# A minibinder against the terminase small subunit

The target is the terminase small subunit, and the starting design is a helical minibinder of 63 residues. Every structure and every change in binding described here is predicted, not measured.

Target sequence: MSFMQLKEGKELITARNKIEKDLKQQLKDKNLTSPIYEDRVNAYLYYWDMEQNLLRDINERGFYVEYDNGGGQKGTRKNDSALLLQKYTKQAMDILQFLSLKPPSEVKNTGSELHDPAL

Starting design: SDEDDKLIDELFERLKRALEEGKNKEDKREMLMKIAEEIASKMESSSLAPAVKAYVQKLIREL

Computed backbone of the complex, before any changes:
């Protein structure tokens, strides 16, 4: 049962390319031309890809999954994708902070840094 | 890049045709793998090319 709307197919790949173009344009605007900066953007995109995969897994399997050891032990455990998602999200944000880049939707961002705290 | 946007359009058009025209799962797998490699080899972005291949591999698993 899905509880999130996720990008799929062409929309997913197109969004990825838009994010890459946005971040690389920000590097250019800040005159950050050393290859290390592009490498950090590539790392961000890797973590973003993993986040999308993990969100999709959570939508498909939920936060708790069954396991079976093959020896008769069965049960439920927390979906590892939820834990990894938190880790990869942190890594992605750390890269943006290191580069002092705005999130990919910066040109459309009209909210505060707290977003909508009343929410 | 803008050139990679055009390649994304081509990719999805060719993937659609392969899924519609493939004779069986094995034929579709071969067509999808060929399309992914051809498109990825033309991409300007070194980061996007492997992402395209990964997406198509996922599509193949779901055949």
């Amino acid at each position: 049962m899905s509880f999130m709307q996720l990008k799929e197919g062409k929309e997913l790949i197109t969004a990825r390319n838009k994010i890459e173009k946005d971040l690389k344009q920000q590097l250019k605007d800040k005159n950050l031309t050393s290859p290390i900066y592009e490498d950090r953007v590539n790392a961000y995109l890797y973590y973003w890809d993993m986040e999308q995969n993990l969100l999709r897994d959570i939508n498909e399997r939920g936060f708790y999954v069954e396991y079976d050891n093959g020896g008769g032990q069965k049960g439920t455990r927390k979906n590892d994708s939820a834990l990894l998602l938190q880790k990869y999200t942190k890594q992605a944000m750390d890269i943006l902070q290191f580069l002092s880049l705005k999130p990919p939707s910066e040109v459309k961002n009209t909210g505060s840094e707290l977003h909508d705290p009343a929410l | 890049s803008d050139e990679d946007d055009k390649l994304i359009d081509e990719l999805f058009e060719r993937l659609k045709r392969a899924l519609e025209e493939g004779k069986n799962k094995e034929d579709k797998r071969e067509m999808l793998m060929k399309i992914a490699e051809e498109i990825a080899s033309k991409m300007e972005s070194s980061s996007l090319a492997p992402a395209v291949k990964a997406y198509v591999q996922k599509l193949i698993r779901e055949l």

The binder lays helices 1 and 3 against a largely helical face of the target. At its N terminus, the Ser1 backbone and Asp5 hydrogen-bond to target Asn17, Asp2 and Asp5 pair with target Lys21, and Asp9 pairs with target Lys10. Binder Ile8 rests on target Ile13 and Asn17, while Phe12 covers target Gly9, Lys10 and Ile13.

Just before helix 3, binder Ser45 hydrogen-bonds to target Glu20. Along that helix, Ser47 hydrogen-bonds to target Arg16, and Leu48, Ala51 and Tyr55 lie against target Asn17, Arg16 and Gly9, respectively. At the far end, target Arg56 forms a salt bridge with binder Glu62 and sits beside the like-charged binder Lys58.

## 1. p.Phe12Ala

This mutant removes the helix 1 ring that covers target Gly9, Lys10 and Ile13. Applied to this binder, p.Phe12Ala is predicted to be detrimental to binding. The binder docks differently, with Ala12 against target Tyr64. A methyl group probably covers too little of the original patch, and the starting design remains the running best.

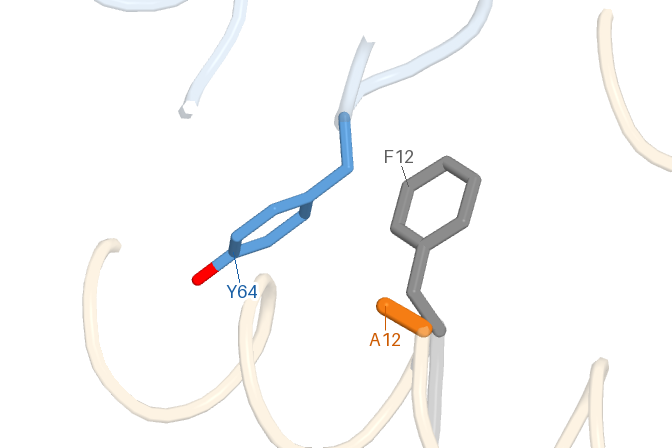
The p.Phe12Ala site near target Tyr64, with the old binder superposed on the new pose, the old side chain gray, the new one orange and the target blue. Here and below, any dashes link polar atoms that lie close in one sampled model; only those that persist from model to model count as bonds in the text.

## 2. p.Ser1Thr/p.Glu62Gln

Both ends of the binder change: Ser1, whose backbone bonds to target Asn17, and Glu62, the partner of target Arg56. Modelled against the target, the mutant shows a large loss in affinity. The pose shifts, with Thr1 keeping the backbone bond and Gln62 finding no lasting partner. The lost charge or the added methyl could be responsible, and the pair cannot tell us which.

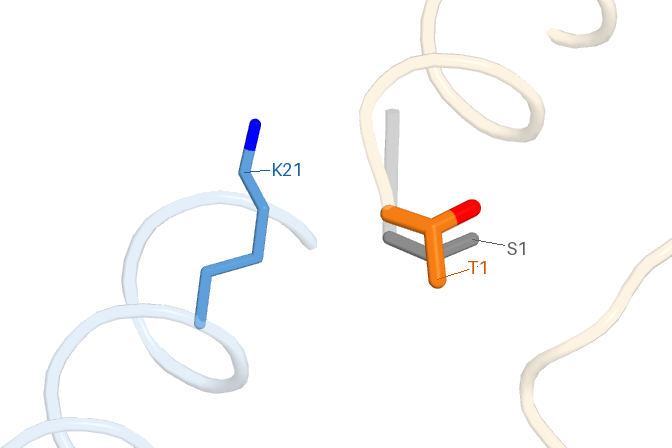
The p.Ser1Thr replacement, shown with target Lys21.

## 3. p.Phe12Ile/p.Ala51Ile

Isoleucine replaces both binder Phe12, over target Gly9, Lys10 and Ile13, and binder Ala51, against target Arg16. It seems from the prediction that this mutant binds far less strongly than the running best. No reliable docking emerges, so there are no new contacts to inspect. Losing the flat ring and crowding the arginine are both plausible causes.

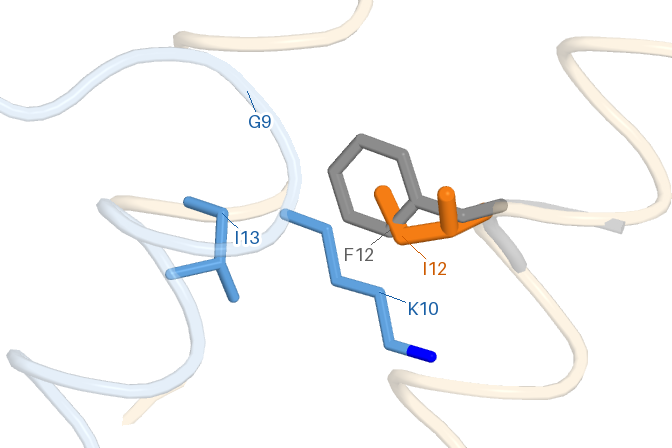
The p.Phe12Ile replacement, overlaid on the earlier pose beside target Gly9, Lys10 and Ile13.

## 4. p.Ser45Thr

Binder Ser45, the loop residue bonded to target Glu20, gains a methyl group. In the model, this renders the binder much less sticky toward the target. Thr45 still has a hydroxyl but holds no steady contact, perhaps because branching disturbs the local geometry needed to reach the carboxylate. Binder Lys58 also leaves the vicinity of target Arg56, though any relief from repulsion evidently fails to compensate.

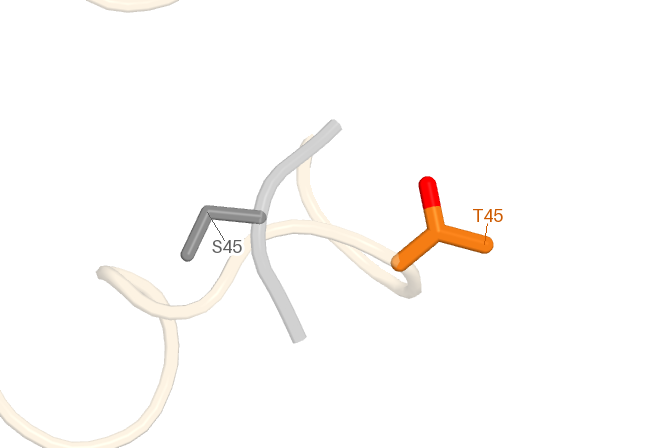
The p.Ser45Thr site with the old binder superposed on the new pose and no target residue near enough to draw.

## 5. p.Ile8Gln/p.Ser47Asn

Amides replace binder Ile8, which rests on target Ile13 and Asn17, and binder Ser47, which bonds to target Arg16 through both backbone and side chain. With these on the binder, predicted affinity falls far below the running best. The complex has no dependable arrangement. I suspect that glutamine is too polar for the packing site or that asparagine cannot reproduce serine's bonding geometry, but neither is tested alone.

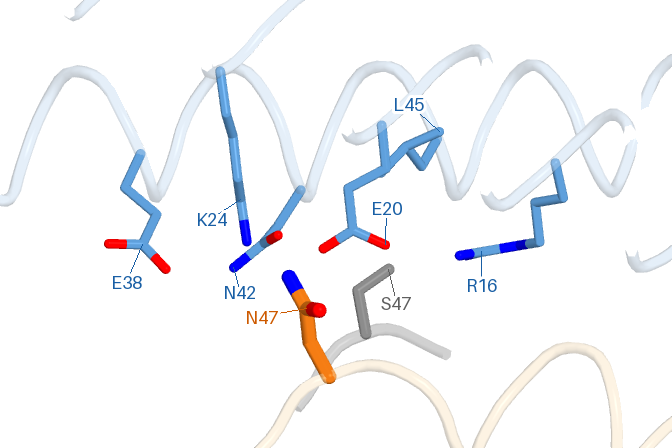
The p.Ser47Asn replacement, overlaid on the earlier pose among target residues including Arg16, Glu20, Asn42 and Leu45.

## 6. p.Asp9Trp

A large aromatic takes the place of binder Asp9, the salt-bridge partner of target Lys10. This replacement is predicted to harm binding. The binder adopts another pose, in which Trp9 lies against target Tyr64. The charge pair probably helps locate helix 1, and the new aromatic contact does not appear to repay the loss of the original interface.

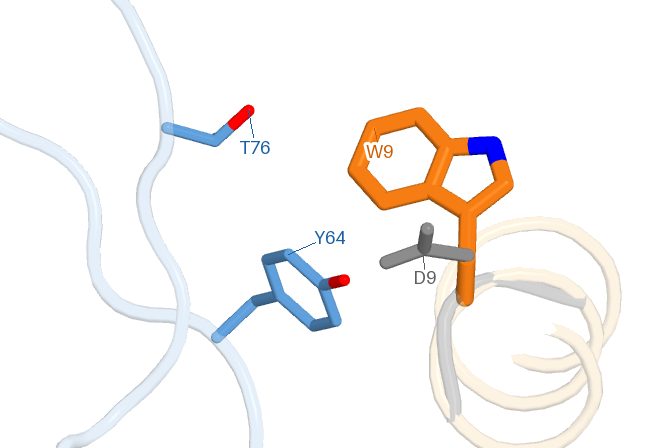
The p.Asp9Trp site near target Tyr64 and Thr76, with the old binder superposed on the new pose.

## 7. p.Ile8Met/p.Phe12His

Binder Ile8 and Phe12 share target Ile13, with the first also reaching target Asn17 and the second target Gly9 and Lys10. Replacing both gives a computed loss in affinity. The binder relocates, placing Met8 on target Phe63 and His12 on target Tyr64. A flexible chain and a smaller, more polar ring presumably make a poorer cover for the original patch.

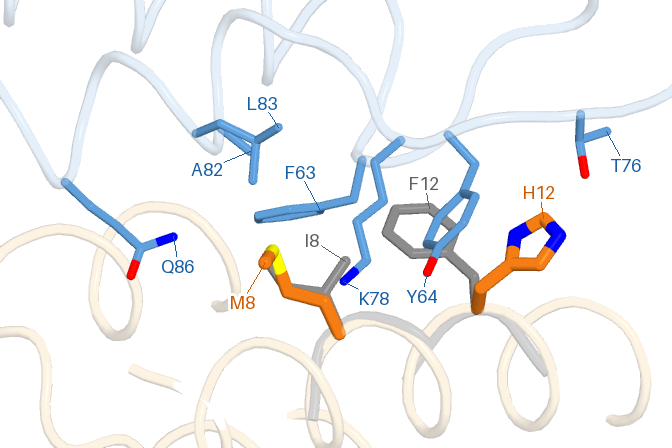
The p.Ile8Met/p.Phe12His sites, with the old binder superposed on the new pose near target residues including Phe63 and Tyr64.

## 8. p.Tyr55Met

On binder helix 3, Tyr55 lies over target Gly9. The methionine mutant is expected to bind far less strongly than the running best. Met55 meets target Ile13 instead, binder Phe12 and Leu15 pick up target Leu6, and binder Lys16 touches target Phe3. Meanwhile, binder Ser45 and Ser47 lose their hydrogen bonds to target Glu20 and Arg16. The extra packing at one end seems to cost more valuable polar contacts at the other.

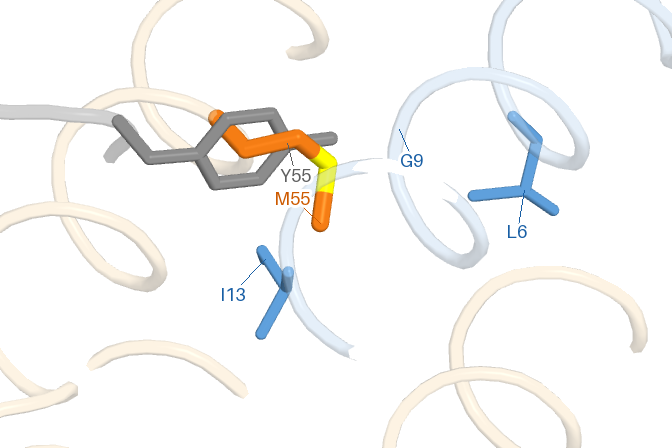
The p.Tyr55Met replacement with target Leu6, Gly9 and Ile13.

## 9. p.Phe12Leu

Here the binder ring over target Gly9, Lys10 and Ile13 becomes leucine, with nothing else altered. In the model, the binder becomes much less sticky. It cannot be placed on the target with any certainty, which suggests that hydrophobicity alone is insufficient here. Glycine leaves the target backbone exposed, and a flat ring may fit that surface better than a forked aliphatic chain.

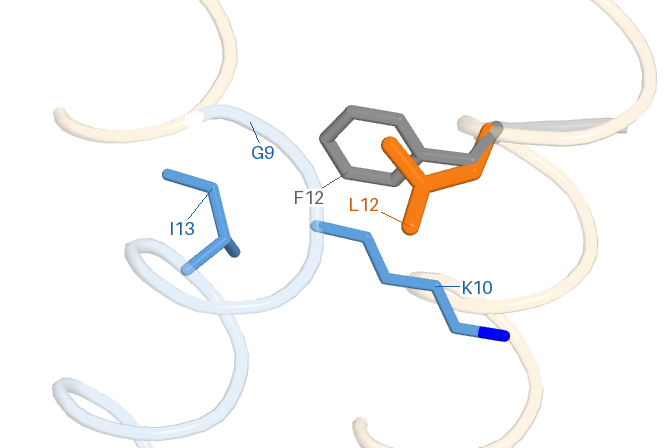
The p.Phe12Leu replacement, overlaid on the earlier pose beside target Gly9, Lys10 and Ile13.

## 10. p.Ser46Lys

Binder Ser46, at the start of helix 3, only grazes target Asn42. With lysine there, predicted affinity increases relative to the running best. Lys46 has no persistent partner on the target, so the contacts do not explain the gain. The replacement is carried forward, and this mutant becomes the running best.

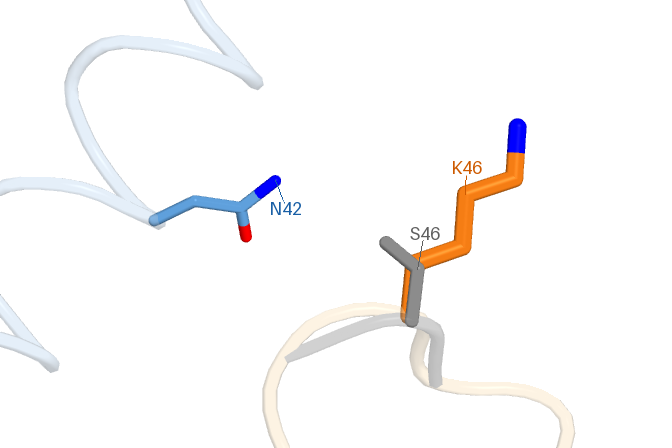
The p.Ser46Lys replacement with target Asn42.

## 11. p.Glu62Asp

In the new running best, binder Glu62 no longer holds target Arg56 or any other target residue. Shortening it to aspartate is predicted to be neutral for binding. Asp62 is likewise unengaged and keeps the same charge, which probably explains the indifference. Glu62 stays, although its original salt bridge now looks dispensable.

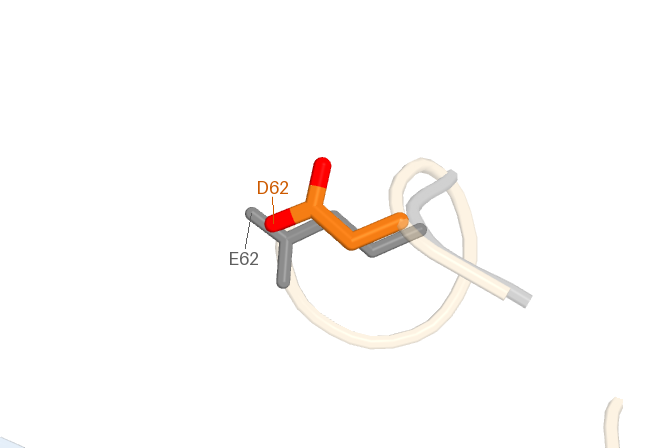
The p.Glu62Asp replacement, with no target residue near enough to draw.

## 12. p.Ser47Thr/p.Tyr55Leu

Binder Ser47 bonds to target Arg16 and now also touches target Asn42, while binder Tyr55 sits on target Gly9. Modelled against the target, the double mutant shows essentially no change in affinity. Thr47 preserves the serine's contacts, and Leu55 spans target Gly9 and Ile13. Binder Phe12 and Leu15 gain target Leu6, and binder Glu62 hydrogen-bonds to target Gln5.

Position 55 can therefore do without a ring, at least in this background. The difference from p.Tyr55Met may be that the hydrogen bonds near the start of helix 3 survive. Neither replacement is kept.

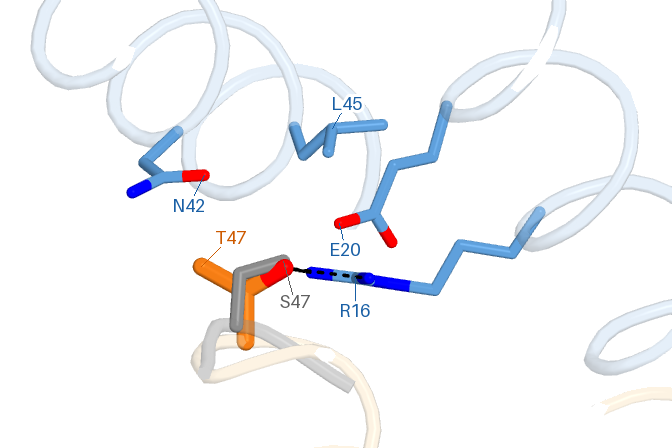
The p.Ser47Thr replacement with target Arg16, Glu20, Asn42 and Leu45.

## 13. p.Lys6Glu/p.Pro50Lys

Neither Lys6 in binder helix 1 nor Pro50 in helix 3 makes a lasting contact with the target. It seems from the prediction that this mutant binds more strongly than the running best. Glu6 and Lys50 do not engage the target either, so any explanation is indirect. Removing proline may steady helix 3, and a more acidic helix 1 may suit target Lys10 and Lys21. Their contributions cannot be separated, and both join Lys46 in the running best.

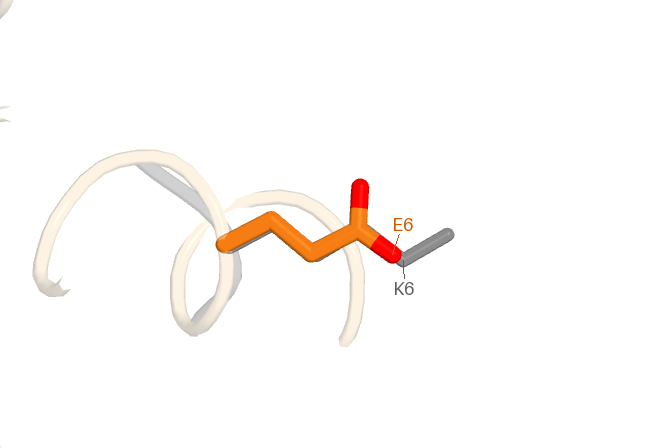
The p.Lys6Glu replacement, with no target residue within drawing range.

## 14. p.Ile8Pro

Proline goes into binder helix 1 where Ile8 meets target Ile13 and Asn17. In the model, this leaves the binder far less sticky. It docks elsewhere, with Pro8 touching target Lys78 and making a backbone hydrogen bond to target Tyr64. Proline lacks the amide hydrogen that a helix uses, so it probably distorts helix 1 as well as removing the isoleucine's packing.

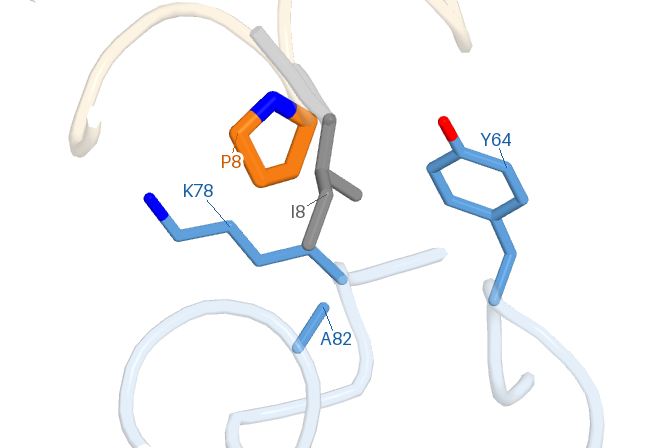
The p.Ile8Pro site near target Tyr64, Lys78 and Ala82, with the old binder superposed on the new pose.

## 15. p.Asp9Glu/p.Leu48Thr

Binder Asp9 pairs with target Lys10, and binder Leu48 leans on target Asn17. With both replaced, computed affinity decreases relative to the running best. Glu9 keeps the salt bridge and adds packing against that lysine, while Thr48 hydrogen-bonds to target Glu20. Binder Ser47 recovers a backbone bond to target Arg16, and binder Val52 reaches target Ile13.

These additions do not account for a loss. Perhaps the leucine's packing is worth more, or the longer acid costs more to immobilize. The running best is unchanged.

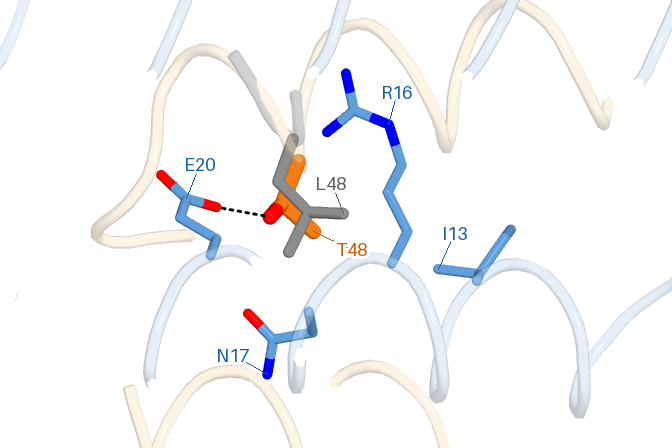
The p.Leu48Thr replacement with target Ile13, Arg16, Asn17 and Glu20.

## 16. p.Phe12Tyr/p.Ser45Trp

The binder ring over target Gly9, Lys10 and Ile13 gains a hydroxyl, and the serine bonded to target Glu20 becomes tryptophan. Together, these replacements are predicted to be roughly neutral for binding. The pose is different, however, with Tyr12 on target Tyr64 and Trp45 against target Gln86, Thr89, Lys90 and Met93. Packing on this other surface apparently compensates, which says little about whether the original site tolerates either residue. Neither is carried forward.

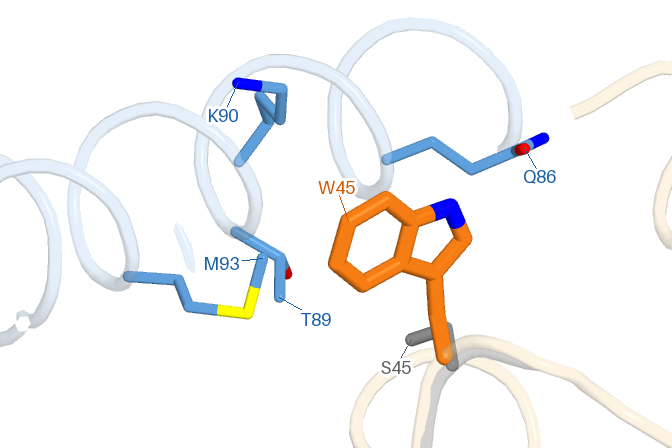
The p.Ser45Trp site near target Gln86, Thr89, Lys90 and Met93, with the old binder superposed on the new pose.

## The final design and what the target favors

The best design overall is p.Lys6Glu/p.Ser46Lys/p.Pro50Lys. It is predicted to bind far better than the starting design, and its interface is modelled with confidence.

Final design: SDEDDELIDELFERLKRALEEGKNKEDKREMLMKIAEEIASKMESKSLAKAVKAYVQKLIREL

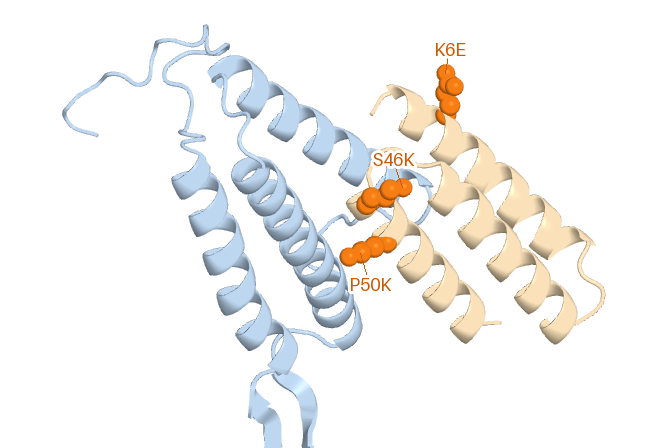
The whole final complex, with the target pale blue, the binder pale orange and the side chains of p.Lys6Glu/p.Ser46Lys/p.Pro50Lys as orange spheres.

The predictions favor a hydrophobic center over target Gly9 and Ile13, supplied by binder Ile8, Phe12 and Tyr55. Phenylalanine is the only residue tried at position 12 that holds this pose. Position 55 accepts leucine alongside Thr47, whereas methionine in the starting design fares badly.

Around that center, they favor acids at binder positions 2, 5 and 9 facing target Lys21 and Lys10, serine at 45 for target Glu20, and a small hydroxyl side chain at 47 for target Arg16. Binder Leu48 and Ala51 complete the packing, though neither is tested alone. The predicted gains all come from binder positions without steady target contacts: lysine at 46, and glutamate at 6 together with lysine at 50.

On the binder, the models argue against proline at 8, small or aliphatic residues at 12, threonine at 45 and exchanging the acid at 9 for a bulky aromatic. They also caution against adding packing at the expense of the hydrogen bonds to target Arg16 and Glu20.